Mutating a minibinder against an actinomycete acyl-CoA thioesterase

Target sequence: MSEIVAARTPSYSRIELATVTSRAQANLLGNIHGGEVVKLADSAAGIVAQRHSGGPAVTAALDEMAFLEPVRVGDIVRTFAQINWVGSSSMEIGVRIETQPWDEATVLRHVGSAYFVFVAIDGAGAARPVPELEPENDDDRRRMREAGIRRAHRLARRQEIDAARLTP

Starting minibinder: GTIRIDVSPEDLDRYLDALELIYAELEDAGDSEELKKARRIISKIQLKMFKELDKAYKNDDPGVFVVFDDEFFNS

A model of the two together, with the target as the first chain:
């Protein structure tokens, strides 16, 4: 019998992380590998998922990731993660990625965004219910609607690709 | 054979989320023909469940009826 948990707001779980990049993370052109940026975004999203759900959650999908600008060695990478939408056990979390040059601390550039799907789990690894999400403003409601669109397209695309892979 | 599910929208959504975990495990397991067939079945079920759930929310229906028959599995 599951316990009813009060709804939580996006503010309850929202987080910002900052990380200094290093040469070890760079490609031959001096830009930080895209995979390193994805890892930072996933880590931020995972914290939001754990806070909203009150326990362990695993990444089920990276729904969308867009890079607009390169991240350079020495940049400070800031990730702003916020929950957009919840299902019964699933959560979509958006991460905005900005950089701050090491020598111009007041200049922030939007370098990308990512959307992750997490599923809360129990000690046996089964899906665990999460609290409902209570939007605080119109931007939160917009993010919920957009997340619904992404979910619909992800499931449809998944099925189409899986069907195509079995066609002789 | 026919499988019929008559549940609340909330319960159907729970099943969708459980299937996300199963699908993720199948993706990690590889690309054998057996795994491809399993993923196709799961993603097809997910899509049908999602479409019925979406319809139920739009119509404010308290229950959702989903049917999986032989034609569904063979198409």
């Amino acid at each position: 019998m599951s316990e009813i948990v009060a709804a939580r707001t996006p503010s309850y779980s929202r987080i910002e992380l900052a990380t200094v990049t290093s040469r070890a993370q760079a490609n031959l052109l001096g830009n930080i590998h895209g995979g390193e940026v994805v890892k930072l975004a996933d880590s931020a999203a995972g914290i939001v998922a754990q806070r909203h759900s009150g326990g362990p959650a695993v990444t089920a999908a990276l729904d969308e990731m867009a890079f607009l600008e390169p991240v350079r060695v020495g940049d400070i990478v800031r990730t702003f993660a916020q929950i957009n939408w919840v299902g019964s056990s699933s959560m979509e979390i958006g991460v905005r990625i900005e950089t701050q040059p090491w020598d111009e601390a007041t200049v922030l550039r939007h370098v990308g965004s990512a959307y992750f799907v997490f599923v809360a789990i129990d000690g046996a690894g089964a899906a665990r219910p999460v609290p409902e999400l209570e939007p605080e403003n119109d931007d939160d409601r917009r993010r919920m609607r957009e997340a619904g669109i992404r979910r619909a397209h992800r499931l449809a695309r998944r099925q189409e690709i899986d069907a195509a892979r079995l066609t002789p | 054979g026919t499988i019929r599910i008559d549940v609340s929208p909330e319960d159907l959504d729970r099943y969708l989320d459980a299937l996300e975990l199963i699908y993720a495990e199948l993706e990690d397991a590889g690309d054998s023909e057996e795994l491809k067939k399993a993923r196709r079945i799961i993603s097809k079920i997910q899509l049908k469940m999602f479409k019925e759930l979406d319809k139920a929310y739009k119509n404010d229906d308290p229950g959702v009826f989903v049917v999986f028959d032989d034609e569904f599995f063979n198409s």

The site has two parts. One is a target helix running through Arg151, Arg154, Leu155, Arg158, Gln159, Asp162 and Leu166, faced mainly by the binder's second helix. The other is the Gly87 to Ser90 segment and a strand-and-loop patch around Val119, Ile121 and Ala127, faced by its first helix. The binder has 75 residues, so higher numbers always belong to the target, and lower-numbered target residues are labelled as such.

All structures and binding outcomes here are computed, and none has been measured. Each mutant is built on, and compared with, the current lead, initially the starting design.

Mutant 1. Phenylalanine in place of Tyr23, tyrosine in place of Arg39 and tryptophan in place of Phe50 give a large predicted loss. No reliable complex emerges, so only the old contacts offer clues. Tyr23 hydrogen bonds to the target's Asp162, which phenylalanine cannot do, and tryptophan may be too bulky where Phe50 rests against Arg151, Ala152 and Leu155. Moving Arg39's positive charge away from Arg165 does not rescue the combination.

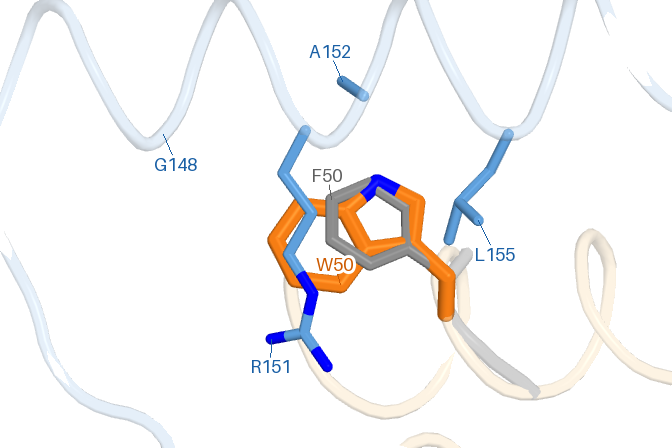
Tryptophan in place of Phe50 near the target's Arg151, Ala152 and Leu155, with the old side chain gray, the new one orange and target residues blue. These views use one predicted model apiece and draw its polar contacts as dashes; the discussion ignores those that don't recur across predictions.

Mutant 2. Leucine in place of Ala18, glutamine in place of Glu20 and tyrosine in place of Phe50 are predicted to be deleterious. Tyr50 keeps the same neighbours, and Leu18 finds no lasting partner. Gln20 hydrogen bonds to Arg158 and the backbone of the target's Ala60, but gives up Glu20's salt bridges to Arg154 and Arg158. Binder Asp17 also loses its bridge to Arg151, so weaker charge pairing is a plausible cause.

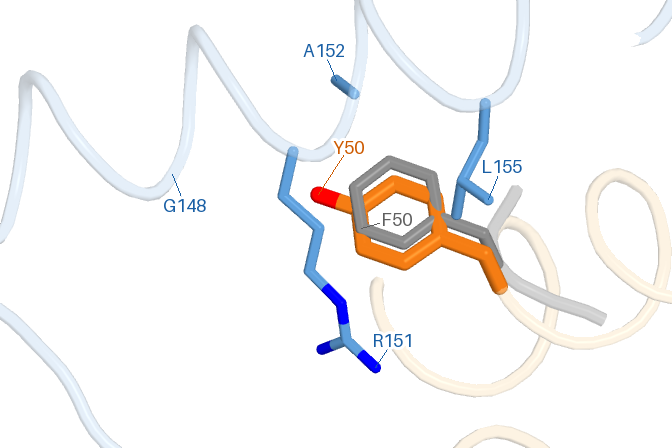
Tyrosine in place of Phe50, with the target's Arg151, Ala152 and Leu155.

Mutant 3. With threonine in place of Asp13, tyrosine in place of Glu20 and tryptophan in place of Glu33, the predicted loss is large. The binder cannot be placed with confidence. Glu33 only grazes Leu166, but the other two acids pair with the target's Arg151, Arg154 and Arg158, and removing both together may cost too much.

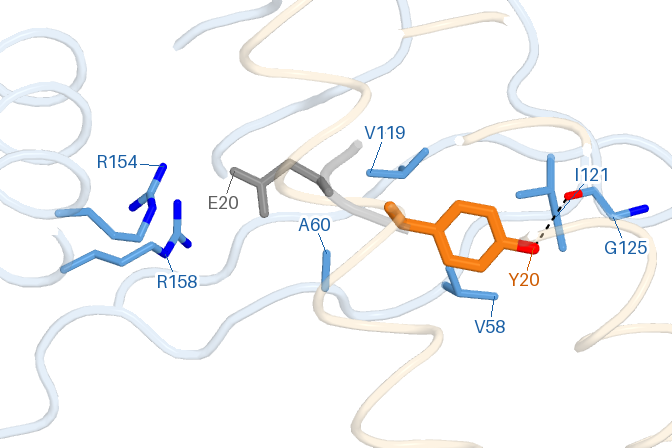
Tyrosine in place of Glu20, with the target's Val119, Arg154 and Arg158.

Mutant 4. Valine in place of Arg39, tyrosine in place of Arg40 and methionine in place of Phe50 bring a predicted loss. Tyr40 still lies against Asp162, Ala163 and Leu166, Met50 keeps the phenylalanine's partners, and Val39 ends the like-charge approach to Arg165. However, the binder's Glu20 lets go of Arg154, and its Lys37 leaves Leu166. The fit may have loosened, though no single mutation can be blamed.

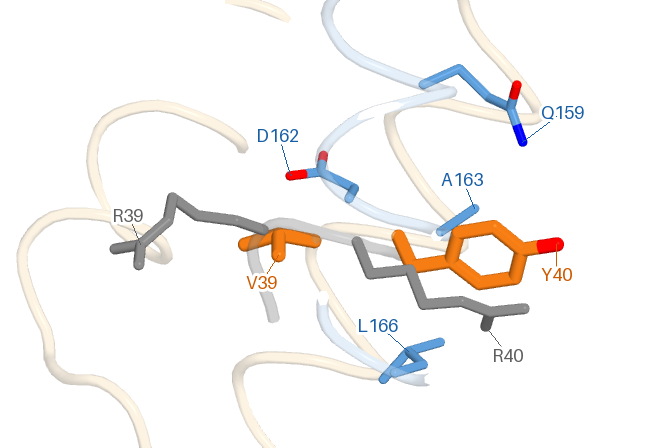
Tyrosine in place of Arg40 and valine in place of Arg39, with the target's Asp162, Ala163 and Leu166.

Mutant 5. Alanine in place of Arg14, on the first helix, is predicted to be beneficial. The contacts do not explain it: alanine hardly reaches Ser88, where the arginine rested, and the binder's Glu10 and Asp13 each lose a hydrogen bond to that serine. Perhaps shedding a long, positive side chain helps beside an arginine-rich site. This becomes the current lead.

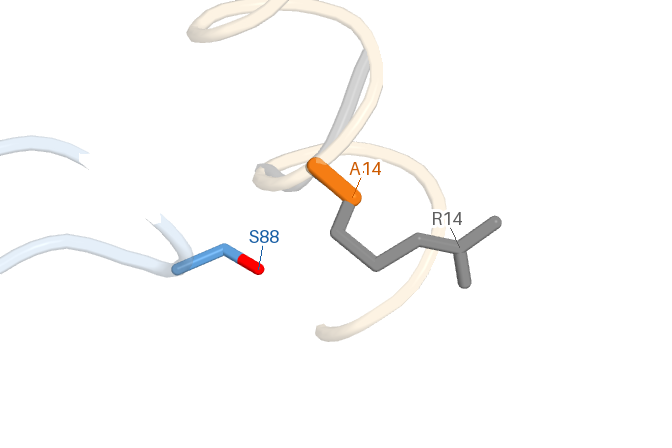
Alanine in place of Arg14, beside the target's Ser88.

Mutant 6. Glutamine in place of Tyr23 and arginine in place of Ala24 yield a predicted loss. Arg24 reaches further than alanine, touching the target's Val58 and hydrogen bonding to the backbone of its Thr59. Gln23 stays against Arg158 but loses both the packing and the hydrogen bond with Asp162. The tyrosine's contacts may be worth more than the new ones.

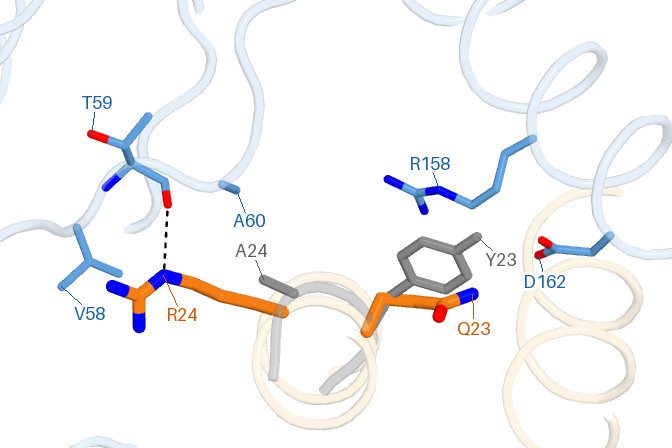
Glutamine in place of Tyr23 and arginine in place of Ala24, with the target's Val58, Thr59, Arg158 and Asp162.

Mutant 7. Serine in place of Asp17 and histidine in place of Ser43 are predicted to be strongly deleterious. No dependable binding mode remains. Asp17 accepts hydrogen bonds from the target backbone at Ser88, Ser89 and Ser90 while pairing with Arg151, a job a short, neutral serine is unlikely to manage. Histidine may also crowd the spot where Ser43 bonds to Asp162.

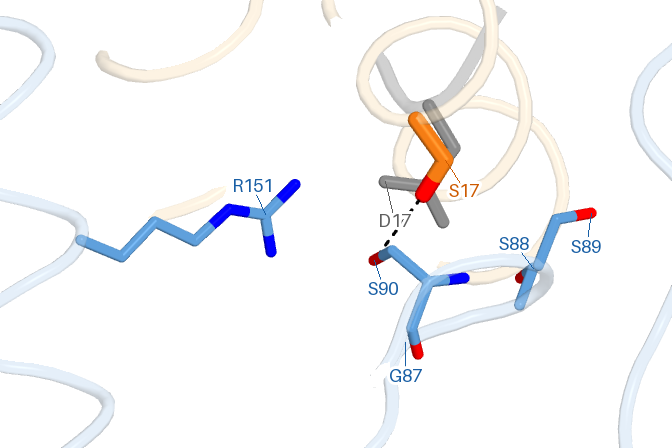
Serine in place of Asp17, with the target's Ser88, Ser89, Ser90 and Arg151.

Mutant 8. Glutamine in place of Glu20, glutamate in place of Tyr23 and glutamate in place of Ala24 produce a large predicted loss. The complex is too uncertain to read. The new acids evidently do not substitute for the one that bridged Arg154 and Arg158, and Glu23 could be repelled by the target's Asp162, formerly the tyrosine's hydrogen-bond partner.

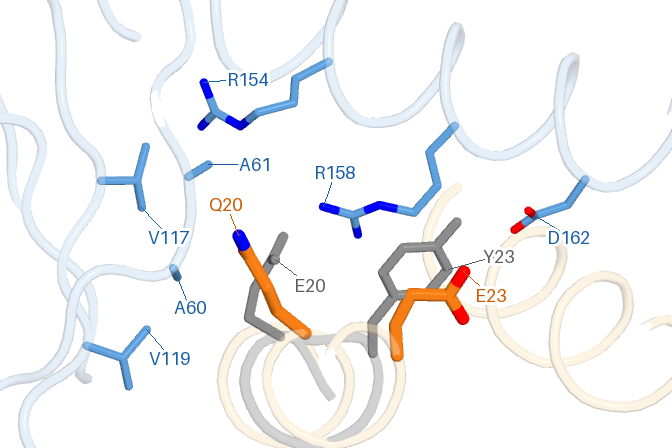
Glutamine in place of Glu20 and glutamate in place of Tyr23, with the target's Arg154, Arg158 and Asp162.

Mutant 9. For isoleucine in place of Glu20 and phenylalanine in place of Leu21, the result is a large predicted loss. There is no trustworthy placement. Isoleucine offers the target's arginines neither charge nor hydrogen bonds, and a rigid ring may not suit the patch of Val119, Ile121 and Ala127 that Leu21 covers.

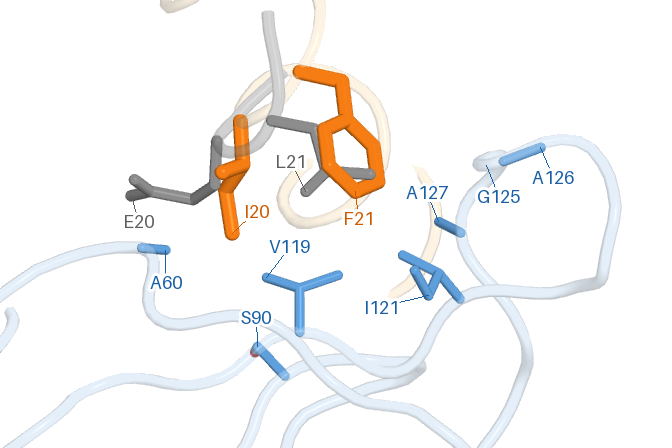
Phenylalanine in place of Leu21 and isoleucine in place of Glu20, with the target's Val119, Ile121 and Ala127.

Mutant 10. Methionine in place of Asp13, tyrosine in place of Glu20 and methionine in place of Phe50 are predicted to be highly deleterious. The binder finds no convincing position. As in mutant 3, two acids facing target arginines disappear together, which may be the shared cause, although the change at 50 cannot be excluded.

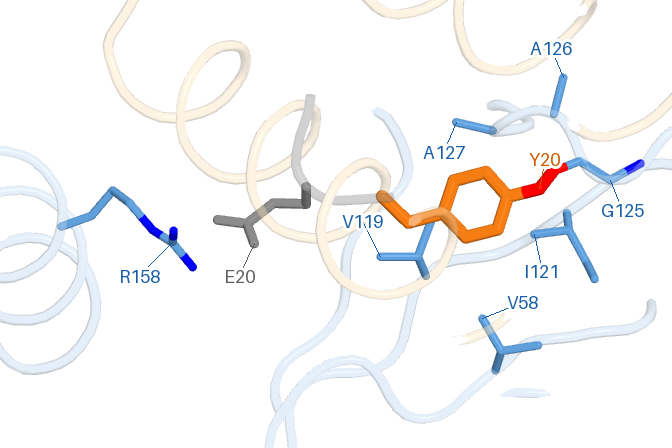
Tyrosine in place of Glu20, with the target's Val119, Ile121 and Arg158.

Mutant 11. Proline in place of Leu53 causes a large predicted loss. The leucine only brushes Arg151 and proline makes no lasting contact, yet the binder shifts and its Leu21 comes off Val119. Proline lacks the backbone NH a helix needs, so the likely cause is distortion of the second helix.

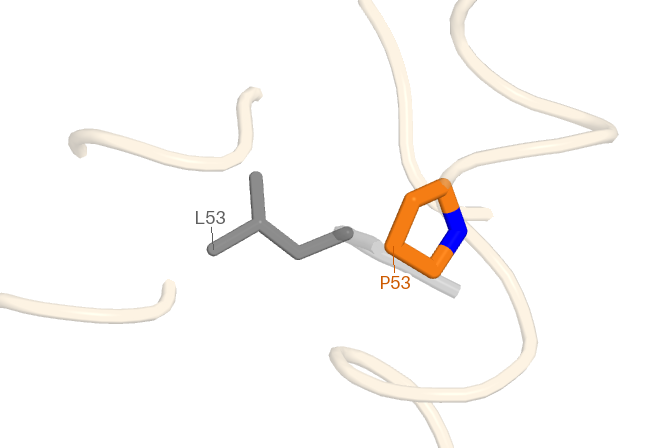
Proline in place of Leu53, with the old binder superimposed on the new pose and no target residue near enough to draw.

Mutant 12. Phenylalanine in place of Leu21 and tryptophan in place of Leu47 are predicted to be deleterious. Trp47 adds Ala152 to the leucine's partners, Leu155, Ala156 and Gln159, and binder Arg40 gains hydrogen bonds to Gln159. Phe21 keeps Ile121 but trades Val119 and Ala127 for the target's Val58. A poorer fit on that patch would agree with mutant 9, though neither tests it alone.

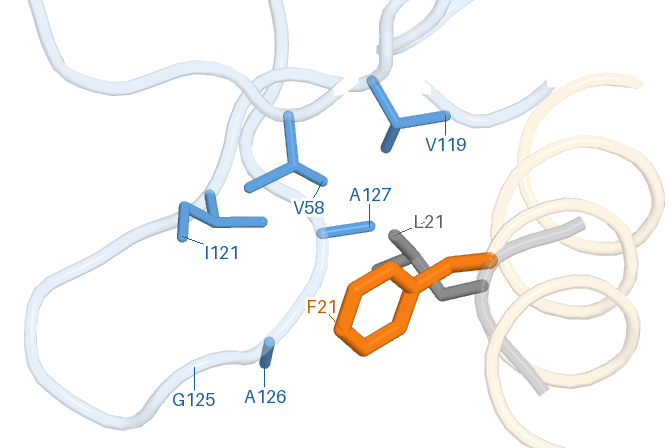
Phenylalanine in place of Leu21, with the target's Val58, Val119, Ile121 and Ala127.

Mutant 13. Glutamine in place of Glu10 and serine in place of Asp13 give a predicted gain. Gln10 just skims Ser88, where Glu10 had no stable contact. Ser13 gives up the salt bridge to Arg151 but hydrogen bonds to Ser88, as does the backbone of binder Ala14. A closer fit to this loop may compensate, and the bridge appears dispensable. Both mutations enter the current lead.

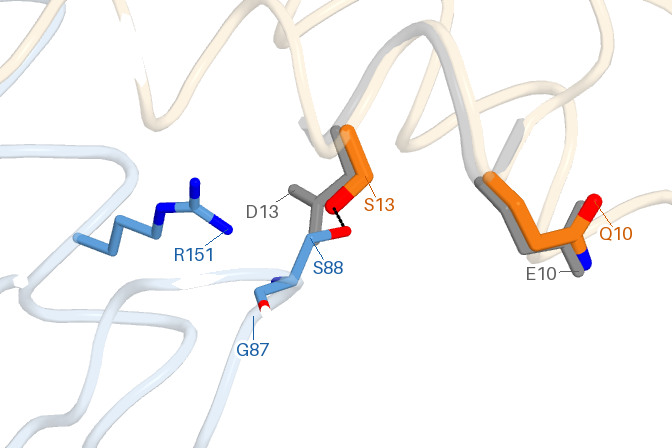
Serine in place of Asp13 and glutamine in place of Glu10, with the target's Gly87, Ser88 and Arg151.

Mutant 14. Glutamate in place of Ser13, arginine in place of Tyr57 and glycine in place of Asp60 are predicted to be beneficial. Glu13 lies along Gly87 and Ser88 and restores the bridge to Arg151, while the hydrogen bonds from positions 13 and 14 to Ser88 go. Binder positions 57 and 60 hold no steady contact before or after. Glu13 is the visible explanation, but the others could act through the fold or overall charge. All three are carried forward.

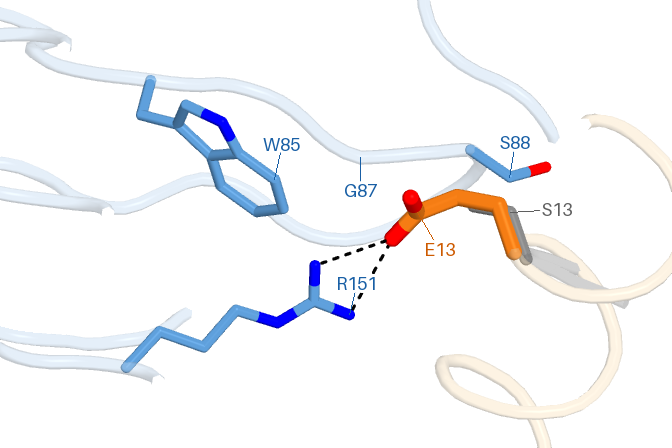
Glutamate in place of Ser13, with the target's Gly87, Ser88 and Arg151.

Mutant 15. Valine in place of Ser43 brings a large predicted loss. It still meets Arg158 and Gln159 but cannot hydrogen bond to Asp162. The binder's Tyr23, Lys37 and Glu20 also lose packing with Asp162, Leu166 and Val119, respectively. This position seems to need a small hydroxyl side chain, which also fits the histidine result in mutant 7.

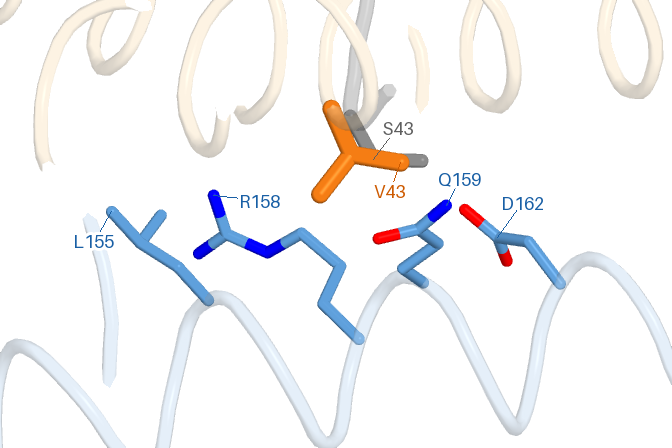
Valine in place of Ser43, with the target's Arg158, Gln159 and Asp162.

Mutant 16. Glutamate in place of Lys36 is predicted to be neutral. A glancing contact with Leu166 becomes one with Arg165, without a salt bridge, and binder Lys44 leaves Gln159. The position is probably too peripheral for charge reversal to matter. The current lead is unchanged.

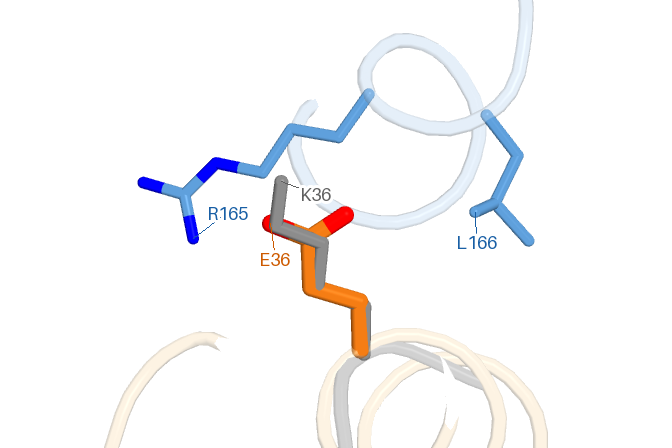
Glutamate in place of Lys36, with the target's Arg165 and Leu166.

Mutant 17. Methionine in place of Leu12, serine in place of Glu71 and serine in place of Asn74 make essentially no predicted difference. None of these positions engages the target consistently, before or after. Binder Glu13 loses its packing against Gly87 and Ser88, apparently at little cost. The mutations are not kept.

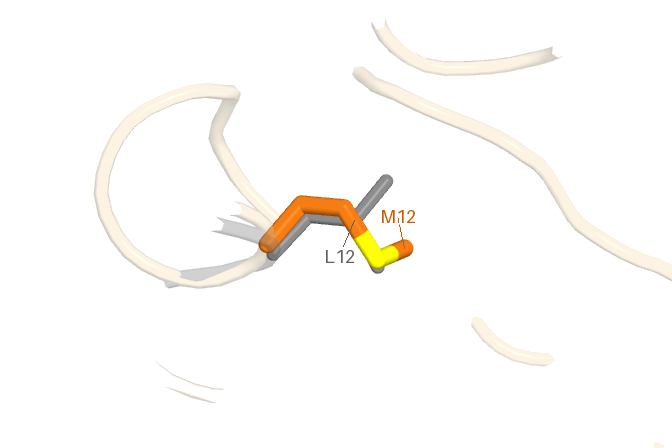
Methionine in place of Leu12, with no target residue close enough to show.

Mutant 18. Tyrosine in place of Lys44 is predicted to be neutral. The lysine leans on Gln159, whereas the tyrosine scarcely meets it. Together with mutant 16, this suggests the contact contributes little, and the lysine stays.

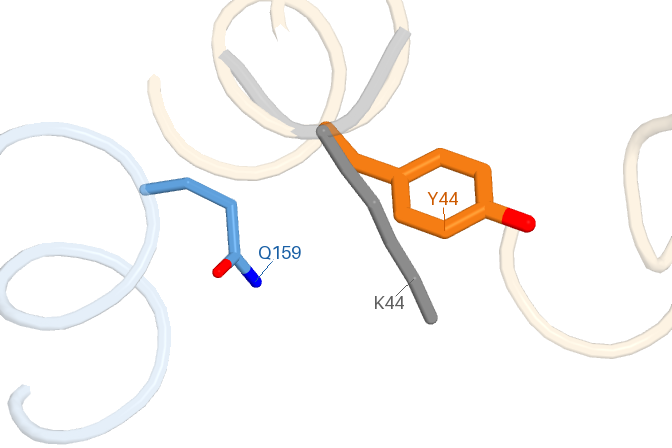
Tyrosine in place of Lys44, beside the target's Gln159.

The best design overall is mutant 14, with a confidently modelled interface and a large predicted gain over the start. It carries Gln10, Glu13, Ala14, Arg57 and Gly60.

Final sequence: GTIRIDVSPQDLEAYLDALELIYAELEDAGDSEELKKARRIISKIQLKMFKELDKARKNGDPGVFVVFDDEFFNS

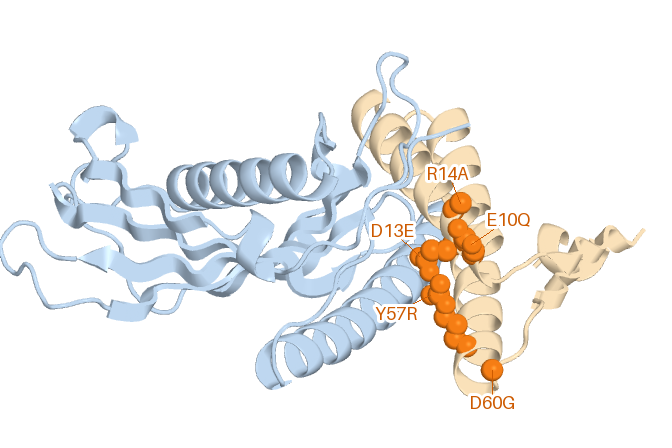
The final complex, with the target pale blue, the binder pale orange and side chains that differ from the start as orange spheres.

So what does this target want? On the binder's first helix, the predictions favor acids facing the target's arginines: Asp17 against the Ser88 to Ser90 backbone and Arg151, and Glu20 between Arg154 and Arg158. Position 13 is more flexible, with serine and glutamate both appearing in predicted gains, and alanine is preferred to arginine at 14. Leu21 covers the Val119 and Ile121 patch.

Along the target helix, the predictions favor hydroxyl groups for Asp162, from Tyr23 and especially the small Ser43. Gln46 hydrogen bonds to Arg158, Leu47 and Phe50 give nonpolar cover around Leu155, and Lys37 and Arg40 reach Leu166. Positions 36 and 44 look tolerant.

The clearest things to avoid are valine at 43 and proline at 53 in the second helix, each a large predicted loss by itself. Replacing Asp17, Glu20, Tyr23 or Phe50, or putting larger aromatics at 21 and 47, also accompanies predicted losses, but always alongside other mutations, so those preferences are less certain.